An arginine on one of the target's strands gives this site its character. It brings a positive charge to a surface that also includes a small, exposed loop built around an alanine and a glycine. The target is a putative pterin-4-alpha-carbinolamine dehydratase from Pseudomonadota, and the binder is an antibody Fv. All structures and outcomes here were computed, and none was checked by experiment.

Target sequence: MLELLSTDARAALAASGWAPTAGRDAIRKRYQFADFNAAFSFMTRVALKAELMNHHPEWSNSWNVVDITLSTHDANGLTSHDETLAHFIDKAARIAN

Starting design: VH: QVQLVQSGAEVQKPGASVKVSCKASGYTFTDNDMNWVRQATGQGLEWMGWMNPKSGETGYAQKFQGRVTLTRNTSISTAYMELTSLRSEDTAVYYCATWVRPKEDPDRDDMYWGQGTLVTVSS VL: DIQLTQSPSSLSASVGDSVTITCRASQGVGWGLAWYQQRPGKVPEVLIYAVTIRQSGVPSRFSGSGSGTDFTLTISSLQPEDVATYYCQKNSKYSKTFGQGTRLEIK

This is the structural model for those sequences.
Amino acid sequence: MLELLSTDARAALAASGWAPTAGRDAIRKRYQFADFNAAFSFMTRVALKAELMNHHPEWSNSWNVVDITLSTHDANGLTSHDETLAHFIDKAARIAN
Amino acid sequence: QVQLVQSGAEVQKPGASVKVSCKASGYTFTDNDMNWVRQATGQGLEWMGWMNPKSGETGYAQKFQGRVTLTRNTSISTAYMELTSLRSEDTAVYYCATWVRPKEDPDRDDMYWGQGTLVTVSS
Amino acid sequence: DIQLTQSPSSLSASVGDSVTITCRASQGVGWGLAWYQQRPGKVPEVLIYAVTIRQSGVPSRFSGSGSGTDFTLTISSLQPEDVATYYCQKNSKYSKTFGQGTRLEIK
């Protein structure tokens, strides 16, 4: 059983620009790229990691913007899986820019 | 402007069913879960359930499981709450409510409520 | 289901006072906690979500705090328009339970 993230882990995610969401224990971040190719390449990298982890984001894309929400449904909140994927996503975003 | 407009007041007999509608405008209906909340006169708020308009997936409060059905018609941006086997305790104001992300601040959510629908269950 | 218990059930205070309302959850809720205000005869409105985040247009005299199972809504410099019932709510995918409410009156 995965535990919910500690206060310290949550503060670190917030400092990296992940914002709490309303309606449930989740985090969200918006990324903007130069064009659609950059946004889609970013999403492709994230999709491969997500499948490897068996932990998938809720997300949408419009042109060069990608909106990503993370939460662990089985835990009803944020877990280490969300933390790990969030770090990877931020890393992937830096490469795509 | 985000707006949720609910159907008018209803009077029902015990044992009947009621279906309340909630028409959404001013945002993309399928992007946000719709919640239903009720409040009996002089009482607190009771969450009934949520419905995802894109997929139709629902989650119901245990108290209402088996009696409530949440649905939608995406072509007219309308959510529905149906409550069956009505009893006098179901007399309440029923609200729809949703969270919407403002375009100008994508890290925030704002909540919008319908005006409420009074359902009276009387002998 | 997670149970929420608010304290006090009601309170009376003067304009300018600082008041606190507490919400205790039967188990940890992370950031899945919100506070609502319902003025007499009005529809409910959210004040704070994700424990600390004020909704647009909510005055800064309203603040939320807490973690784990214990959460607090604080109203500083109470105003006459703050007469209302206040609710906490646990927000998760499967359960969005409200506390029983706290009625605030102005002396």
């Amino acid at each position: 059983m995965l535990e919910l993230l500690s206060t310290d882990a949550r503060a670190a995610l917030a400092a990296s620009g992940w914002a709490p969401t309303a309606g449930r224990d989740a985090i969200r971040k918006r990324y903007q790229f130069a064009d659609f190719n950059a946004a889609f390449s970013f999403m492709t990298r994230v999709a491969l990691k997500a499948e490897l982890m068996n932990h998938h984001p809720e997300w949408s894309n419009s042109w060069n913007v990608v909106d990503i929400t993370l939460s662990t449904h089985d835990a009803n909140g944020l877990t280490s899986h969300d933390e790990t994927l969030a770090h990877f996503i931020d890393k992937a975003a830096r490469i795509a820019n | 402007q985000v707006q949720l407009v609910q159907s008018g007041a209803e009077v029902q007999k015990p044992g009947a069913s009621v279906k309340v509608s909630c028409k959404a405008s001013g945002y993309t209906f399928t992007d946000n879960d719709m919640n239903w909340v009720r409040q009996a006169t002089g009482q607190g708020l009771e969450w009934m359930g949520w419905m995802n308009p894109k997929s139709g997936e629902t989650g119901y409060a245990q108290k209402f499981q088996g009696r409530v059905t949440l649905t939608r018609n995406t072509s007219i941006s309308t959510a529905y709450m149906e409550l069956t086997s009505l009893r006098s305790e179901d007399t309440a104001v029923y609200y729809c409510a949703t969270w919407v992300r403002p375009k100008e601040d994508p890290d925030r959510d704002d909540m919008y409520w319908g005006q409420g629908t009074l359902v009276t269950v009387s002998s | 289901d997670i149970q929420l218990t608010q304290s006090p059930s009601s309170l009376s205070a003067s304009v300018g006072d600082s008041v606190t309302i507490t919400c205790r959850a039967s188990q940890g809720v992370g950031w899945g906690l919100a506070w609502y205000q319902q003025r007499p005869g009005k529809v409910p409105e959210v004040l704070i979500y994700a424990v600390t985040i004020r909704q647009s247009g909510v005055p800064s005299r309203f603040s939320g705090s807490g973690s784990g199972t214990d959460f607090t809504l604080t109203i500083s410099s109470l105003q006459p328009e703050d007469v209302a019932t206040y609710y906490c709510q646990k927000n998760s995918k499967y359960s969005k339970t409200f506390g029983q409410g706290t009625r605030l009156e102005i002396k």

Binder residues carry H: for the heavy chain or L: for the light chain, numbered sequentially along each. Target residues have no prefix.

In the starting model, CDR-H3 lay against that arginine, R28, and against A22 in the loop. The light chain covered P20 and G23, with L:W31 resting on R10, P20, I27 and L78. Each variant was built on the best design so far, called the reference, and compared with it.

## Variant 1: L:G30L

L:G30L ranked worse. The glycine in CDR-L1 had only grazed L4, R10 and D25, and with leucine the binder could not be placed reliably. Glycine allows tight approaches and unusual backbone angles, so leucine may have crowded the site or disturbed the loop carrying L:W31.

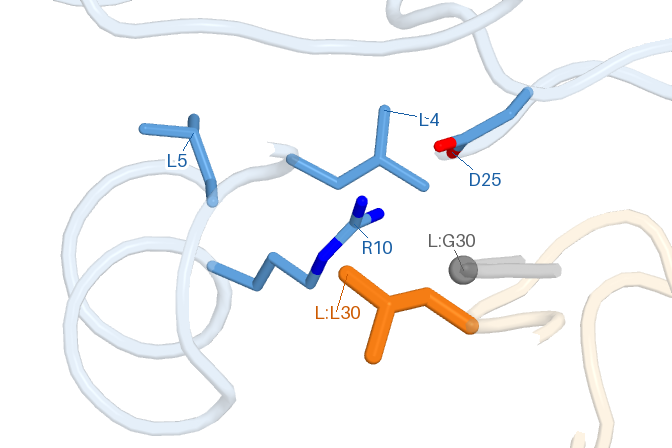
L:G30L laid onto the reference pose near L4, L5, R10 and D25, with the old side chain gray, the new one orange and target residues blue. Here and below, any dashes link polar atoms that lie close in one sampled model; the text goes by what most predictions agree on, which may be fewer bonds.

## Variant 2: H:W99L and H:D107M

Together, H:W99L and H:D107M weakened the modelled interaction. Both positions lie in CDR-H3, where the tryptophan had rested against A22 and the aspartate against A19. Leucine and methionine might seem reasonable partners for alanines, but the variant had no dependable pose. Either edit, or both, could have been responsible.

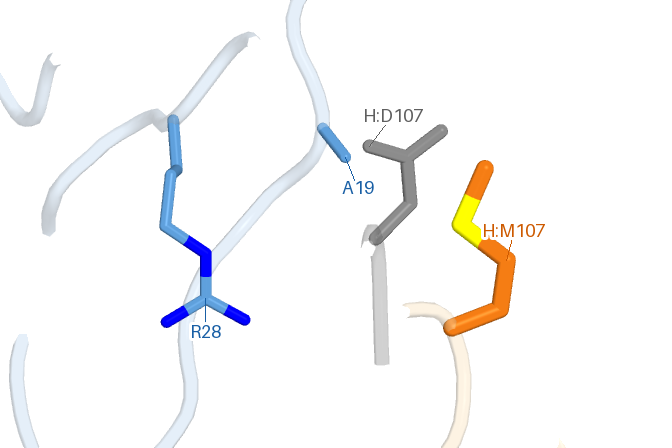
H:D107M overlaid on the reference pose, with target A19 and R28.

## Variant 3: H:D109G

H:D109G ranked below the reference. This CDR-H3 aspartate had touched A22, hydrogen-bonded to its backbone and formed a salt bridge with R28, tying the target's loop and strand to one binder residue. With glycine, the placement became uncertain, probably because no side chain remained to make that link.

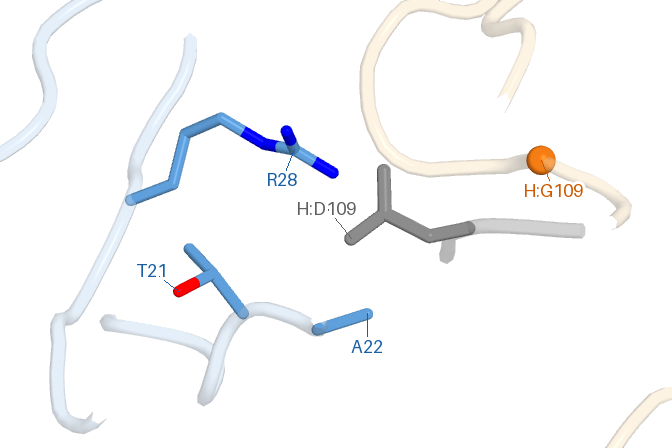
H:D109G overlaid on the reference pose beside target T21, A22 and R28.

## Variant 4: H:W99N

With H:W99N alone, the modelled interaction got weaker, and no clear binding position emerged. Tryptophan had offered a broad, flat face to A22. Asparagine is much smaller and more polar, and probably could not cover the alanine's methyl group in the same way.

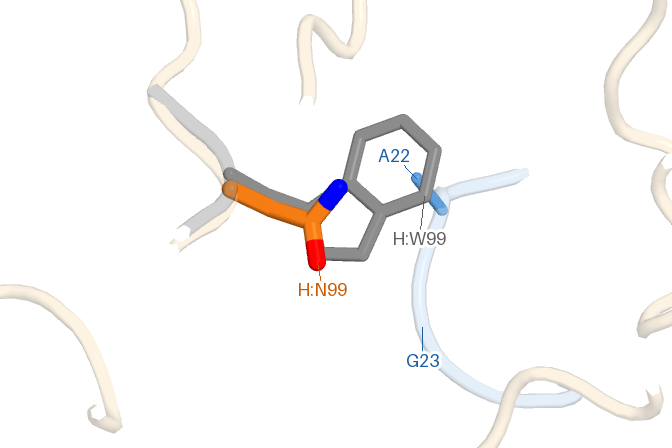
H:W99N laid onto the reference pose next to target A22 and G23.

## Variant 5: H:D109N and L:Y49K

The combination of H:D109N and L:Y49K ranked worse, and the complex was left poorly defined. Asparagine keeps the shape of aspartate but lacks the charge for a salt bridge with R28. Lysine replaced a framework tyrosine whose ring had lain against T21 and A22. Either change was a plausible cause, and the starting design remained the reference.

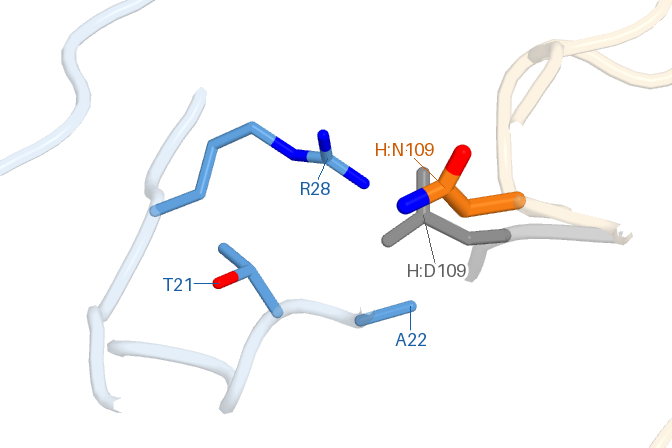
H:D109N overlaid on the reference pose, with target T21, A22 and R28.

## Variant 6: L:Y94E

L:Y94E ranked better and became the reference. The tyrosine in CDR-L3 had only brushed H73 and N76, and the glutamate kept just a faint contact with N76. These contacts did not explain the gain, though they suggested that the large ring had been contributing little.

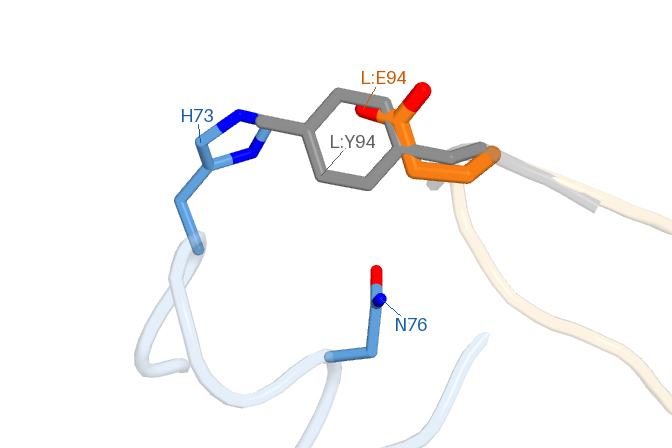
L:Y94E beside target H73 and N76.

## Variant 7: H:P102S and L:N91D

With H:P102S and L:N91D, the modelled interaction got much stronger, and both edits were carried forward. In CDR-H3, neither the proline nor the serine made a lasting target contact. In CDR-L3, the asparagine had simply sat against G23, whereas the aspartate also hydrogen-bonded to its backbone. A carboxylate is a good acceptor for the exposed backbone NH of a glycine.

Elsewhere, L:W31 lost its backbone hydrogen bond to D25, L:Y49 left T21 and L:S92 left N76. The new bond was an appealing explanation for the gain, but the serine could have helped by reshaping its loop, and neither edit was tested alone.

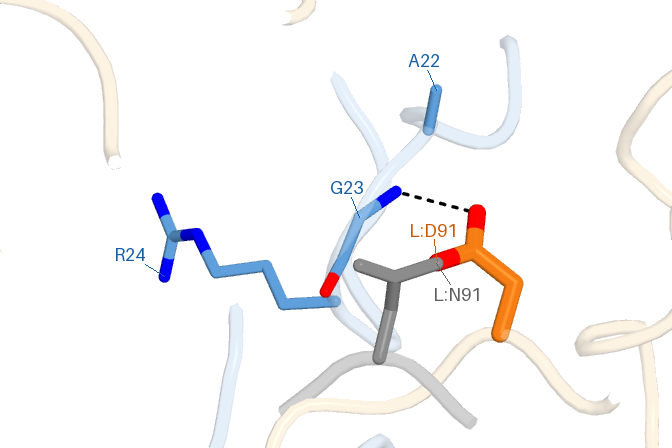
L:N91D with target A22, G23 and R24.

## Variant 8: H:D107N

H:D107N ranked about level with the reference and was not kept. Asparagine sat against A19 just as aspartate had. The two are nearly the same shape, so this contact apparently did not depend on a negative charge.

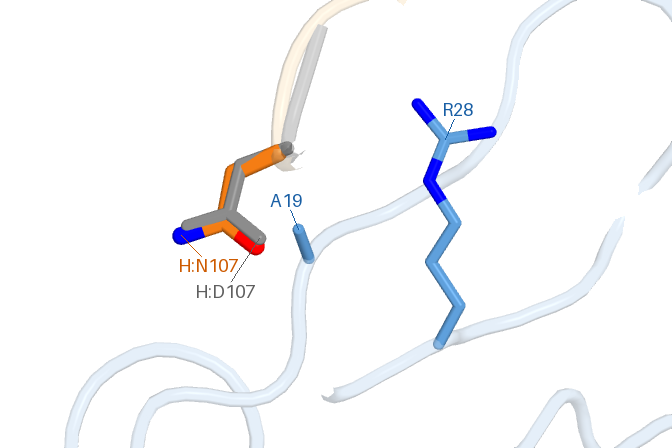
H:D107N near target A19 and R28.

## Variant 9: H:W99K

H:W99K ranked far worse. The tryptophan's contact with A22 gave way to a model with no trustworthy placement. Lysine is long, but also thin, flexible and charged. Taken with the asparagine result, this suggested that the position needed a broad nonpolar surface, whether for A22 or to support CDR-H3 itself.

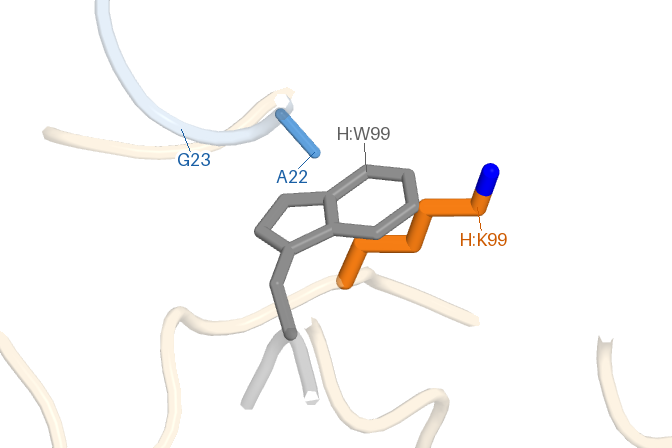
H:W99K beside target A22 and G23.

## Variant 10: H:R101W

H:R101W left the modelled interaction essentially unchanged, so the reference stayed. This CDR-H3 arginine had lain against R28 and formed a salt bridge with D67, while sitting close to the like charges of R28 and R30. Tryptophan touched both R28 and D67 without any charge. Losing the salt bridge may have been offset by less repulsion and by the ring's wide contact surface.

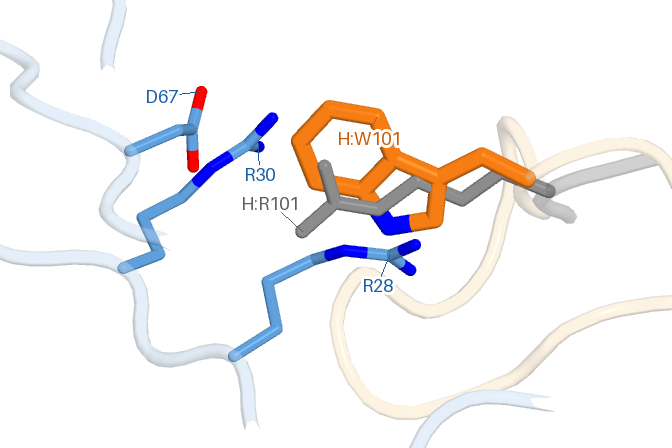
H:R101W among target R28, R30 and D67.

## Variant 11: L:D91I

L:D91I made the modelled interaction much weaker. Isoleucine still touched G23 but could not hydrogen-bond to its backbone, and the bond from L:K96 to that backbone disappeared too. L:Y49 regained contact with T21, which did not make up the difference. A branched, nonpolar side chain probably suited this polar stretch poorly and may have displaced the nearby lysine.

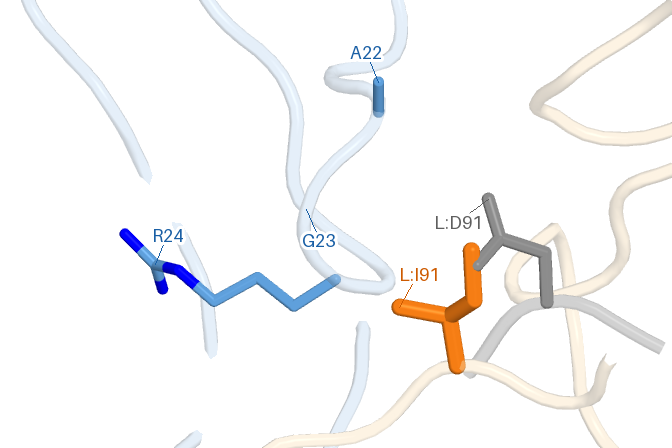
L:D91I next to target A22, G23 and R24.

## Variant 12: H:R101L

H:R101L ranked worse. Leucine kept the contact with R28 and removed the charge repulsion, but it no longer reached D67. Since tryptophan was also uncharged and had been tolerated, the shorter reach was a likelier explanation than the loss of charge alone.

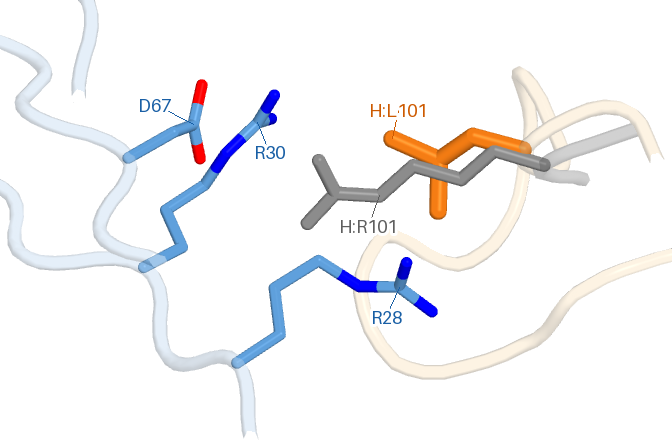
H:R101L with target R28, R30 and D67.

## Variant 13: L:Y49R

The modelled interaction got far weaker with L:Y49R. The framework tyrosine had been resting against A22, and arginine left the binder without a convincing pose. As with the earlier lysine, a flexible, positive side chain had replaced an aromatic ring beside a small nonpolar residue. This time the edit stood alone, which pointed to a poor match at this position.

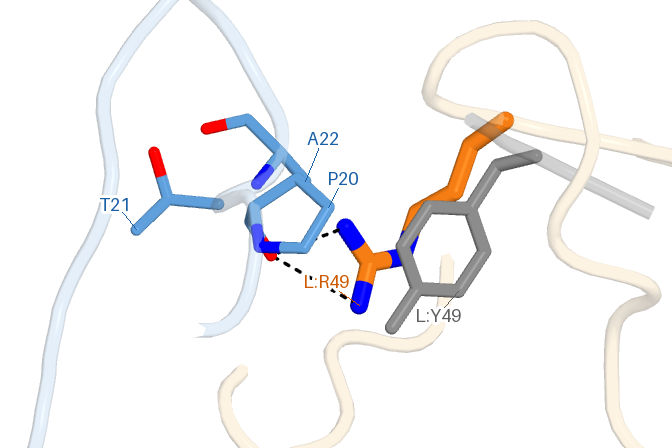
L:Y49R beside target P20, T21 and A22.

## Variant 14: L:E94P

L:E94P ranked better and was adopted as the reference. By this stage the glutamate had been lying against N76 and hydrogen-bonding to it. Proline kept the contact without the bond, while L:D91 eased away from G23 but retained its hydrogen bond there. The contacts alone did not account for the improvement. Proline is more rigid than tyrosine or glutamate and may have steadied CDR-L3.

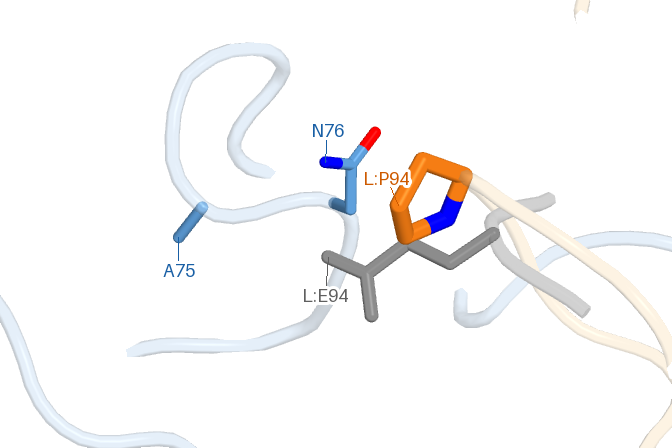
L:E94P near target A75 and N76.

## Variant 15: H:R101E

H:R101E weakened the modelled interaction and was dropped. Glutamate stayed against R28 and turned the repulsion into a salt bridge, but it lost D67, whose negative charge it shared. Of the residues tried here, arginine and tryptophan touched both R28 and D67, while leucine and glutamate touched only R28. Spanning the two seemed to matter more than complementing the charge of R28.

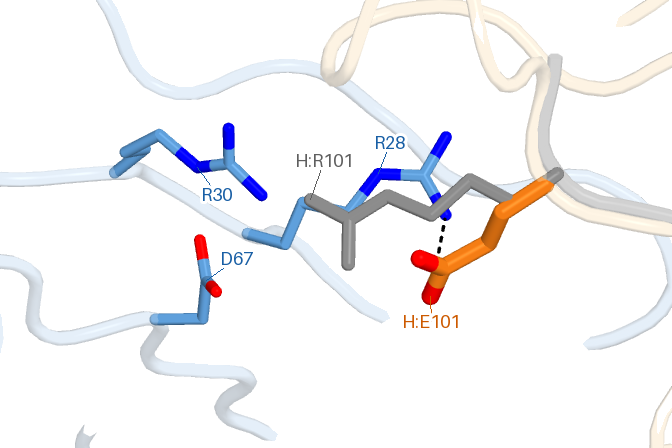
H:R101E among target R28, R30 and D67.

## The resulting design

The best design overall was variant 14, which carried H:P102S, L:N91D and L:Y94P. It ranked far better than the start, and its interface was predicted with confidence.

Final design: VH: QVQLVQSGAEVQKPGASVKVSCKASGYTFTDNDMNWVRQATGQGLEWMGWMNPKSGETGYAQKFQGRVTLTRNTSISTAYMELTSLRSEDTAVYYCATWVRSKEDPDRDDMYWGQGTLVTVSS VL: DIQLTQSPSSLSASVGDSVTITCRASQGVGWGLAWYQQRPGKVPEVLIYAVTIRQSGVPSRFSGSGSGTDFTLTISSLQPEDVATYYCQKDSKPSKTFGQGTRLEIK

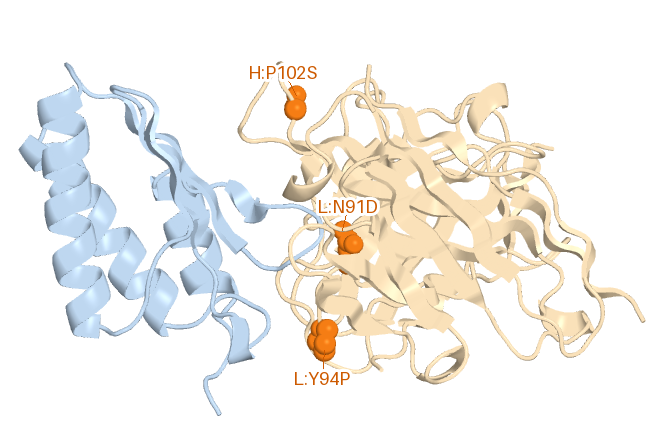
The whole final complex, with the target pale blue, the binder pale orange and the side chains that differ from the start shown as orange spheres.

## What this target wants

The predictions favor a binder that surrounds A22 with aromatic rings and satisfies the backbone of its loop with polar groups. H:W99 and L:Y49 supplied the rings. H:D109 bonded to the A22 backbone and paired with R28, while L:D91 and L:K96 bonded to the G23 backbone.

On the strands, the models favor a large residue at H:101, arginine or tryptophan, that reaches both R28 and D67. Aspartate and asparagine served equally at H:107 against A19. At the edge near N76, proline was the preferred residue at L:94, and serine at H:102 was supported only in combination with L:D91. L:W31, L:A50 and L:I53 covered P20, and H:P106 made a backbone hydrogen bond with R28, but none of these was varied.

The predictions argue against small polar or positively charged replacements for the rings around A22, stripping the side chain from H:109, and placing a nonpolar branch at L:91 or a leucine at L:30. They also disfavor shorter residues at H:101 that give up D67, even in exchange for a new salt bridge with R28.